Point mutations in a minibinder against UPF0102 protein A2373_00685

The target was the bacterial UPF0102 protein A2373_00685. No experimental measurements were involved, and all structures and binding effects here are computational predictions.

Target sequence: MKTEKRKTGDRGEDIASSFLIKNKYKIIARNFNTRGGEIDIIAQCKTGKIKTLCFVEVKTRQNDDGSAERATGAGKLSRLFSAARAYCLDNNIDMENTPIQFEQVSVYLNEKTGQPECAHFVIPVD

Starting binder, 93 residues: SAEREARRQRRLLRRLERVAENIDGMTPEELFSEVKKAKEFVRENPEDFPPPIQYQVVRIHNFSLMLYFAGEPITEEDKERVRRYIRELAELI

Backbone model:
Amino acid sequence: MKTEKRKTGDRGEDIASSFLIKNKYKIIARNFNTRGGEIDIIAQCKTGKIKTLCFVEVKTRQNDDGSAERATGAGKLSRLFSAARAYCLDNNIDMENTPIQFEQVSVYLNEKTGQPECAHFVIPVD
Amino acid sequence: SAEREARRQRRLLRRLERVAENIDGMTPEELFSEVKKAKEFVRENPEDFPPPIQYQVVRIHNFSLMLYFAGEPITEEDKERVRRYIRELAELI
Repeated sequence: MKTEKRKTGDRGEDIASSFLIKNKYKIIARNFNTRGGEIDIIAQCKTGKIKTLCFVEVKTRQNDDGSAERATGAGKLSRLFSAARAYCLDNNIDMENTPIQFEQVSVYLNEKTGQPECAHFVIPVD
Repeated sequence: SAEREARRQRRLLRRLERVAENIDGMTPEELFSEVKKAKEFVRENPEDFPPPIQYQVVRIHNFSLMLYFAGEPITEEDKERVRRYIRELAELI
């Protein structure tokens, strides 16, 4: 039986997945786990003829409760990269020659309105 | 236009050739920072960079990102690999 936290996270990931599909992403995999990290959604987007493998972190937020949107930190990004590398190895993807991108979708459940909202952006690497 | 395309491709190459020239003095962070600028320039102007050039820039970028996250000094083998990738880019331009 899933916990209430896990049910909320699963709902957020479903919403993020639908958002990405609506924005022309192809969902490849979800909930990929390794010892060094995890990836919530792995998707492909296409710009012209170039396909980019996108490693997406999903953050689920309550309504405007004061938990301001925070960028993914350097330590979290390092774990995301490690998980992305493991994914590519497991799937015989030549990561060196494949366009990749790290992204975040923040899902605001907005229980009062019943209209979830998503903020979607590229995670900067500095 | 063909003139703009050629100009932008030469600008990309010159930036990366400076990286190759200076790589002995670079940290992984400095290398990634310079390569990231090159990738962003390509991403902002995709019509001026045919796919083979775009994929070569991806290759350079992804290698520099790997070095960035490894957090160790760039080895002589790593430097030569970056130089080789940049020479291969020059052959496409």

The site on the target centred on a loop running from M95 to P99, which presented the acidic E96 and led into a strand at I100. On one side lay a stretch from T47 to I50. On the other lay a largely nonpolar patch formed by helical L77, S78 and F81 together with V125, next to the terminal D126.

The binder met this site mainly through helix 3, which reached from target I50 across the loop to F81. Helix 2 touched the target's last two residues, and helix 4 faced E96. Each step introduced one binder mutation into the template, meaning the best design up to that point, beginning with the starting binder.

1. The Y85M variant seemed, by prediction, to bind the target far less strongly than the template. Binder Y85, on helix 4, had rested against target E96 and formed a hydrogen bond to it. Methionine has no hydroxyl to donate such a bond, a likely reason for the loss, although the variant could not be placed reliably on the target.

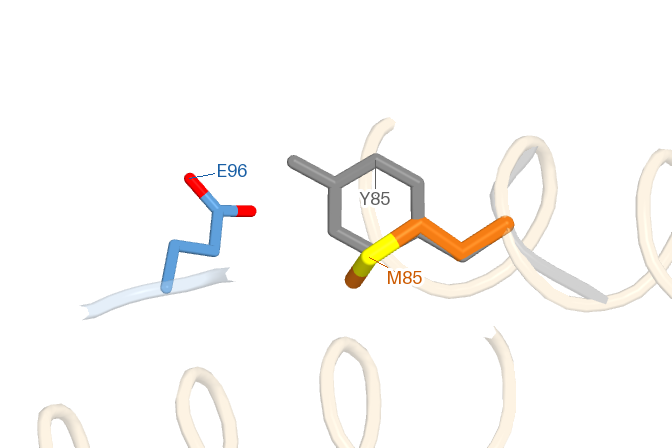
Y85M laid onto the template's pose near target E96, with the old side chain gray, the new one orange and the target blue. Each close-up shows one of several predicted models, with close polar atoms joined by dashes; the text counts only contacts that most of the models share.

2. Of the template and the R59W variant, the better predicted binder was the template, by a wide margin. Binder R59, on helix 3, had lain along target E96 and N97 and hydrogen-bonded to N97. The variant's binding geometry was uncertain, but a rigid, uncharged indole was probably a poor substitute for a long cation beside this acidic loop.

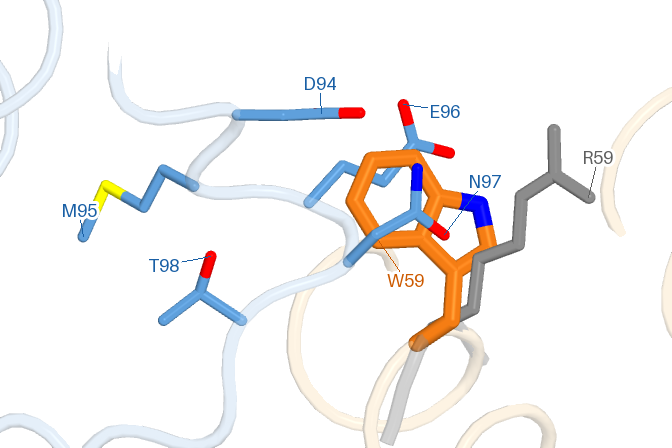
R59W laid onto the template's pose, with target D94 through T98.

3. With Y85K, affinity was expected to decrease. Lysine might in principle have paired with target E96 in place of the tyrosine hydrogen bond, but no dependable model of the complex emerged. The penalty was smaller than with methionine, suggesting that a charged donor made up for part of what the ring and hydroxyl had supplied.

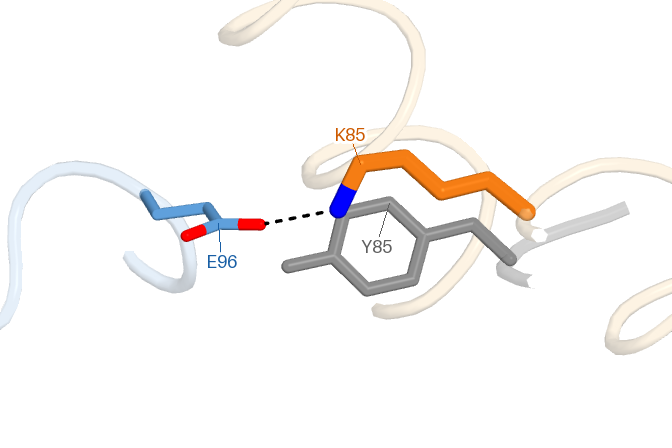
Y85K beside target E96.

4. Y55I was a predicted loss for binding. On helix 3, binder Y55 had spanned target I50 and P99, joining two parts of the site with one ring. The shorter, branched isoleucine may have been unable to cover both, though its own contacts could not be established.

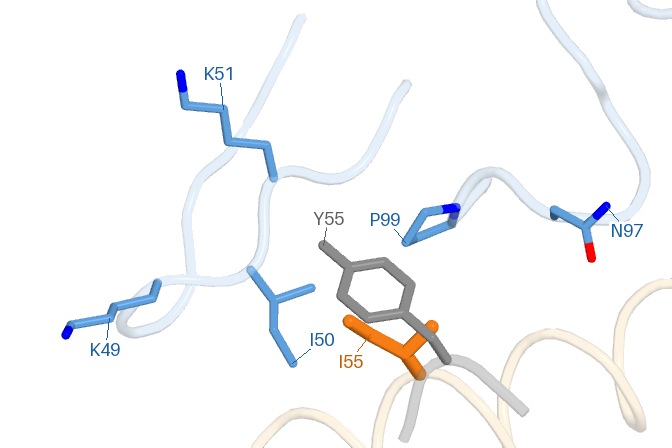
Y55I with target K49, I50, K51, N97 and P99.

5. N62E gave a far worse binder in the calculations. Binder N62, in the middle of helix 3, had hydrogen-bonded to the backbone of target M95, E96 and T98 while nestling against E96 and I100. Glutamate is longer, cannot donate hydrogen bonds and would bring negative charge near E96. Any of these could have contributed, and the variant had no well-defined placement.

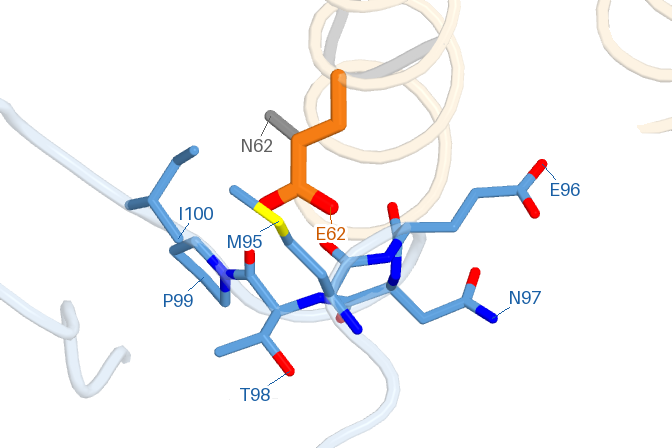
N62E laid onto the template's pose, with target M95 through I100.

6. The F32I variant was expected to bind much more tightly than the template. Binder F32, on helix 2, had leaned on target V125, whereas isoleucine only grazed it, so the contacts did not explain the gain. Perhaps the smaller side chain let the surrounding surfaces settle together. F32I was carried forward in the new template.

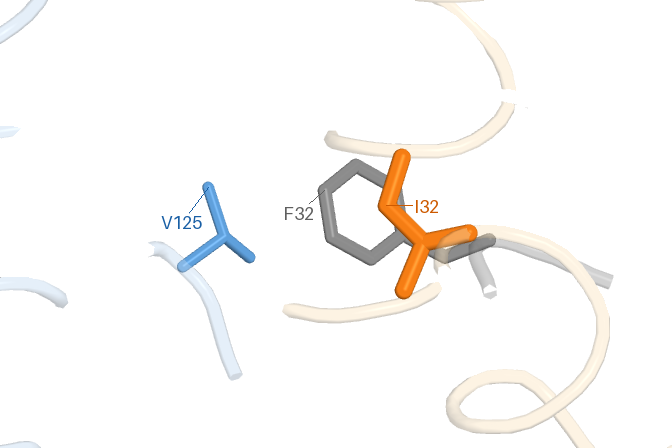
F32I beside target V125.

7. The R59M variant appeared in the modelling to bind far less strongly than the template. In that template, binder R59 formed a salt bridge with target E96 as well as its hydrogen bond to N97. Methionine kept much of the length but neither the charge nor the donors, and its complex was poorly defined. A flexible, nonpolar chain was apparently not enough.

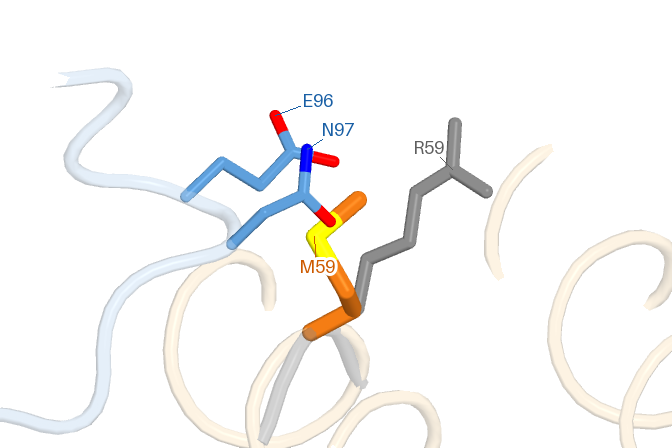
R59M laid onto the template's pose, with target E96 and N97.

8. Between the template and the P46Y variant, neither was clearly the better predicted binder. Binder P46, on helix 2, had made no lasting contact, while tyrosine reached target T47 and G48. Elsewhere, binder K39 gained a hydrogen bond to the backbone of target I100, and binder Y68 met target D126. However, target E96 lost its salt bridge with R59 and its packing against Y85. The gains and losses may have cancelled, and the mutation was not kept.

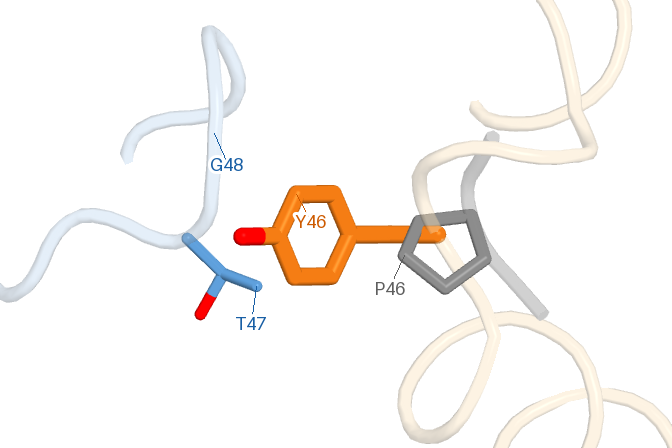
P46Y with target T47 and G48.

9. With N62W, computed affinity fell sharply. The small amide that had bonded to the target backbone at M95, E96 and T98 gave way to a bulky ring system, and no trustworthy binding mode was found. Together with N62E, this suggested that both size and hydrogen-bonding pattern mattered here.

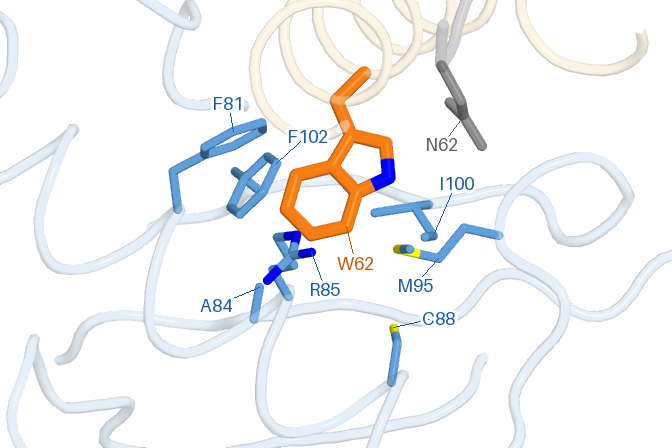
N62W with target F81, A84, R85, C88, M95, I100 and F102.

10. F69N was a large loss for predicted binding. Binder F69, on helix 3, had covered L77, S78 and F81 of the target helix. The variant's position was uncertain, but a small, polar asparagine would be expected to bury much less of this mostly hydrophobic surface.

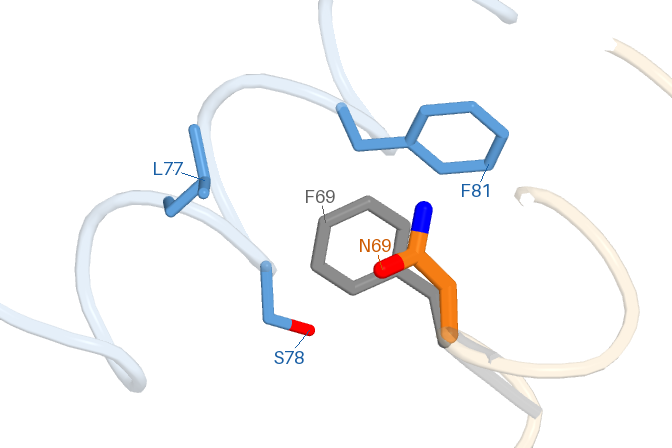
F69N laid onto the template's pose, with target L77, S78 and F81.

11. L65H made a much worse binder, as modelled. Binder L65, one helical turn from F69, had sat against target F81 and V125. Burying histidine's polar nitrogens between these nonpolar residues probably carried a cost, although no reliable complex was available to confirm it.

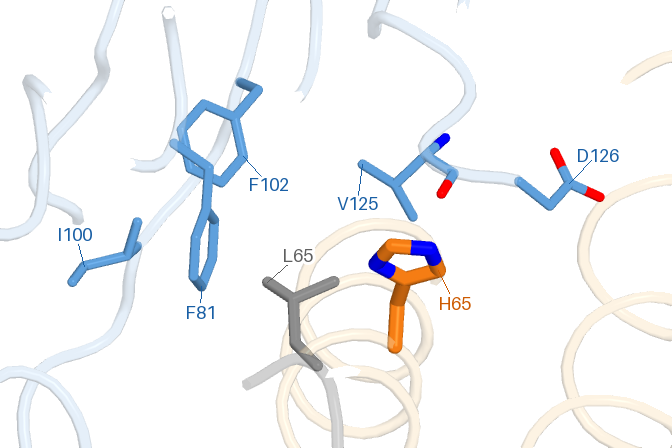
L65H with target F81, I100, F102, V125 and D126.

12. The Y68M variant was predicted to bind less tightly than the template. Binder Y68, on helix 3, had pressed against target V125 and, in this template, hydrogen-bonded to its backbone. Methionine lost the bond and kept only a glancing contact, so both the ring and the hydroxyl may have been useful.

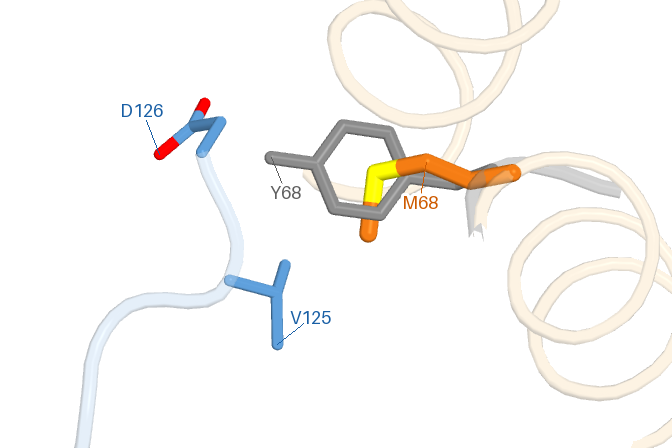
Y68M with target V125 and D126.

13. The modelled L65W variant seemed to bind far less strongly than the template. Tryptophan offered plenty of nonpolar surface where leucine had met target F81 and V125, yet it gave no convincing arrangement. Since both histidine and tryptophan fared badly, the space probably suited a compact aliphatic side chain.

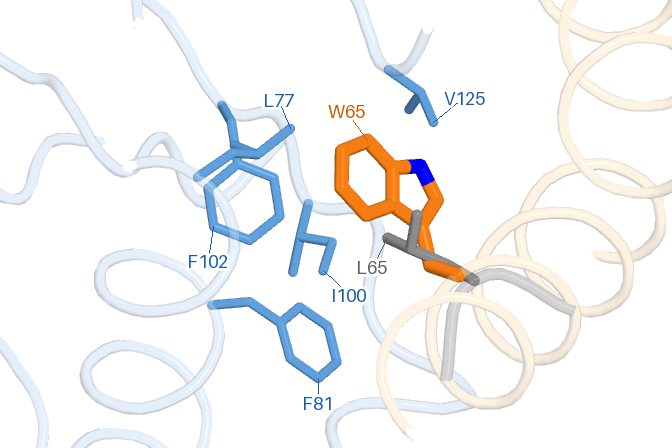
L65W with target L77, F81, I100, F102 and V125.

14. Set against the R59N variant, the template was by far the better predicted binder. Asparagine can form hydrogen bonds, but it lacks the reach and charge with which arginine had engaged target E96 and N97, and its contacts remained unresolved. Aromatic, nonpolar and short polar replacements had now all fared poorly, pointing to a need for length and positive charge together.

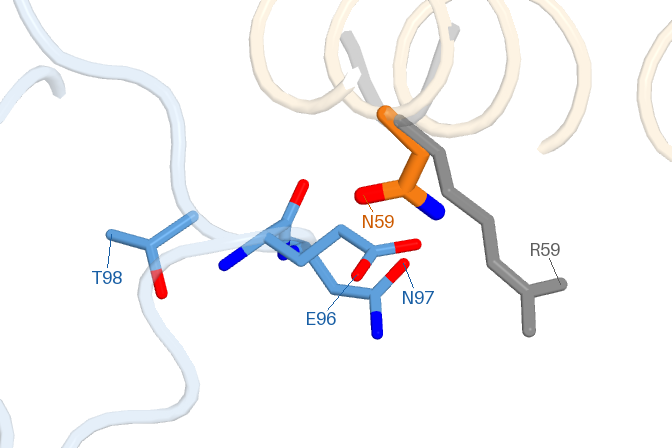
R59N laid onto the template's pose, with target E96, N97 and T98.

15. With P51L, affinity was predicted to increase. Binder P51, near the start of helix 3, had no consistent partner, whereas leucine lay against target K49 and I50. It probably extended the nonpolar contact that binder Q54 and Y55 already made with I50. P51L joined F32I in the template.

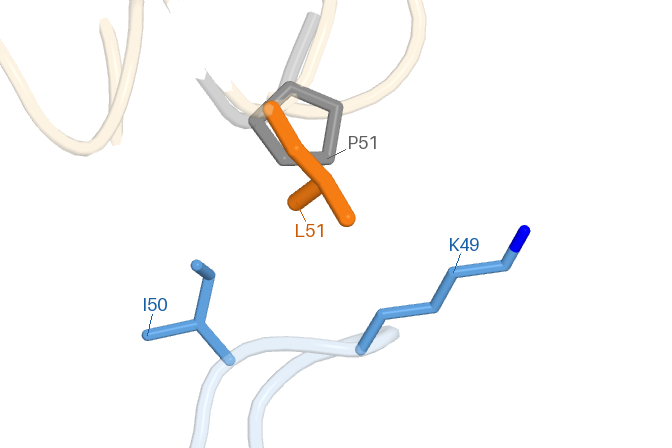
P51L with target K49 and I50.

16. K39Y was about neutral for computed binding. Binder K39, on helix 2, had only brushed target I100, and tyrosine made similarly faint contact with P99 and I100. Neither side chain seemed to contribute much, and the template kept its lysine.

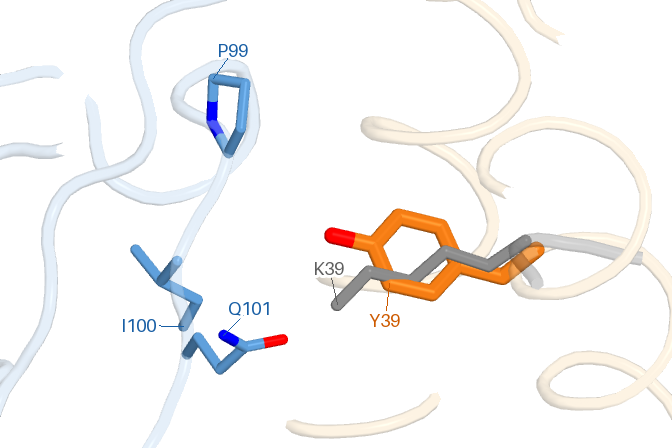
K39Y with target P99, I100 and Q101.

17. R81M produced a far worse predicted binder. Binder R81, on helix 4, had formed a salt bridge with target E96, while methionine made no sustained contact. E96 also lost its salt bridge with binder R59 and its packing against Y85. This suggested that the three binder residues worked as a network around one glutamate.

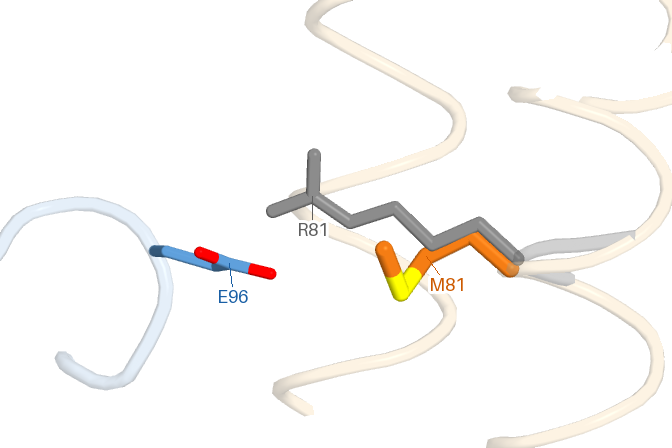
R81M beside target E96.

18. The P46Y variant, this time made from the F32I/P51L template, was expected to bind more tightly than that template. As in step 8, tyrosine met target T47 and G48 where proline had no stable contact, but now no losses around E96 accompanied it. L51 on the adjoining target residues may have helped, since it was the only sequence difference between the two backgrounds. P46Y was kept.

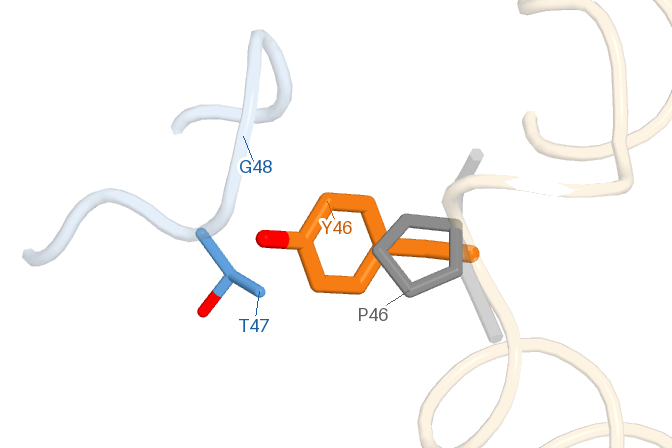
P46Y in the F32I/P51L template, with target T47 and G48.

The best design overall was F32I/P46Y/P51L. It had a confidently modelled interface and was predicted to bind far better than the starting binder.

Final sequence: SAEREARRQRRLLRRLERVAENIDGMTPEELISEVKKAKEFVRENYEDFPLPIQYQVVRIHNFSLMLYFAGEPITEEDKERVRRYIRELAELI

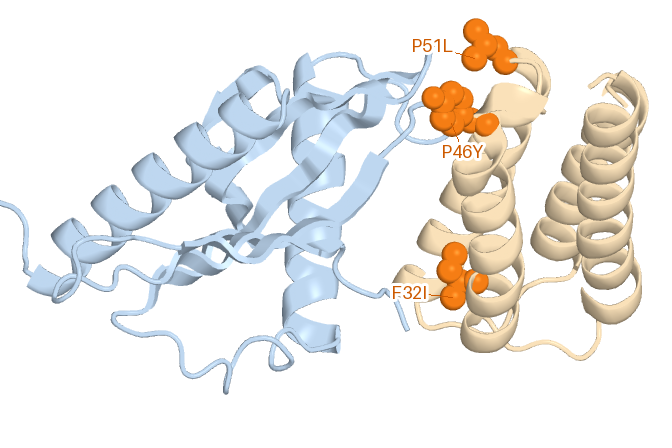
The whole final complex, with the target pale blue, the binder pale orange and the F32I/P46Y/P51L side chains as orange spheres.

The predictions favored a binder with a precise polar centre. Arginines at binder positions 59 and 81 and a tyrosine at 85 surrounded target E96, while an asparagine at 62 bonded to the backbone of the same loop. Every replacement tried at these positions lowered predicted binding, so the changes to avoid were removing either positive charge, giving up the tyrosine, and putting an acidic or bulky residue at 62.

Around target F81 and V125, the predictions favored well-fitted hydrophobic side chains: leucine at binder position 65, phenylalanine at 69, tyrosine at 68, and isoleucine over phenylalanine at 32. Polar residues at 65 or 69, tryptophan at 65 and methionine at 68 were disfavored. Binder K36 paired with target D126 nearby, though its importance was not tested.

Along target T47 to I50, the predictions favored keeping tyrosine at binder position 55 and replacing two prolines with side chains that reached the target, leucine at 51 and tyrosine at 46. The latter helped only in the background that carried L51, where the contacts around E96 stayed intact.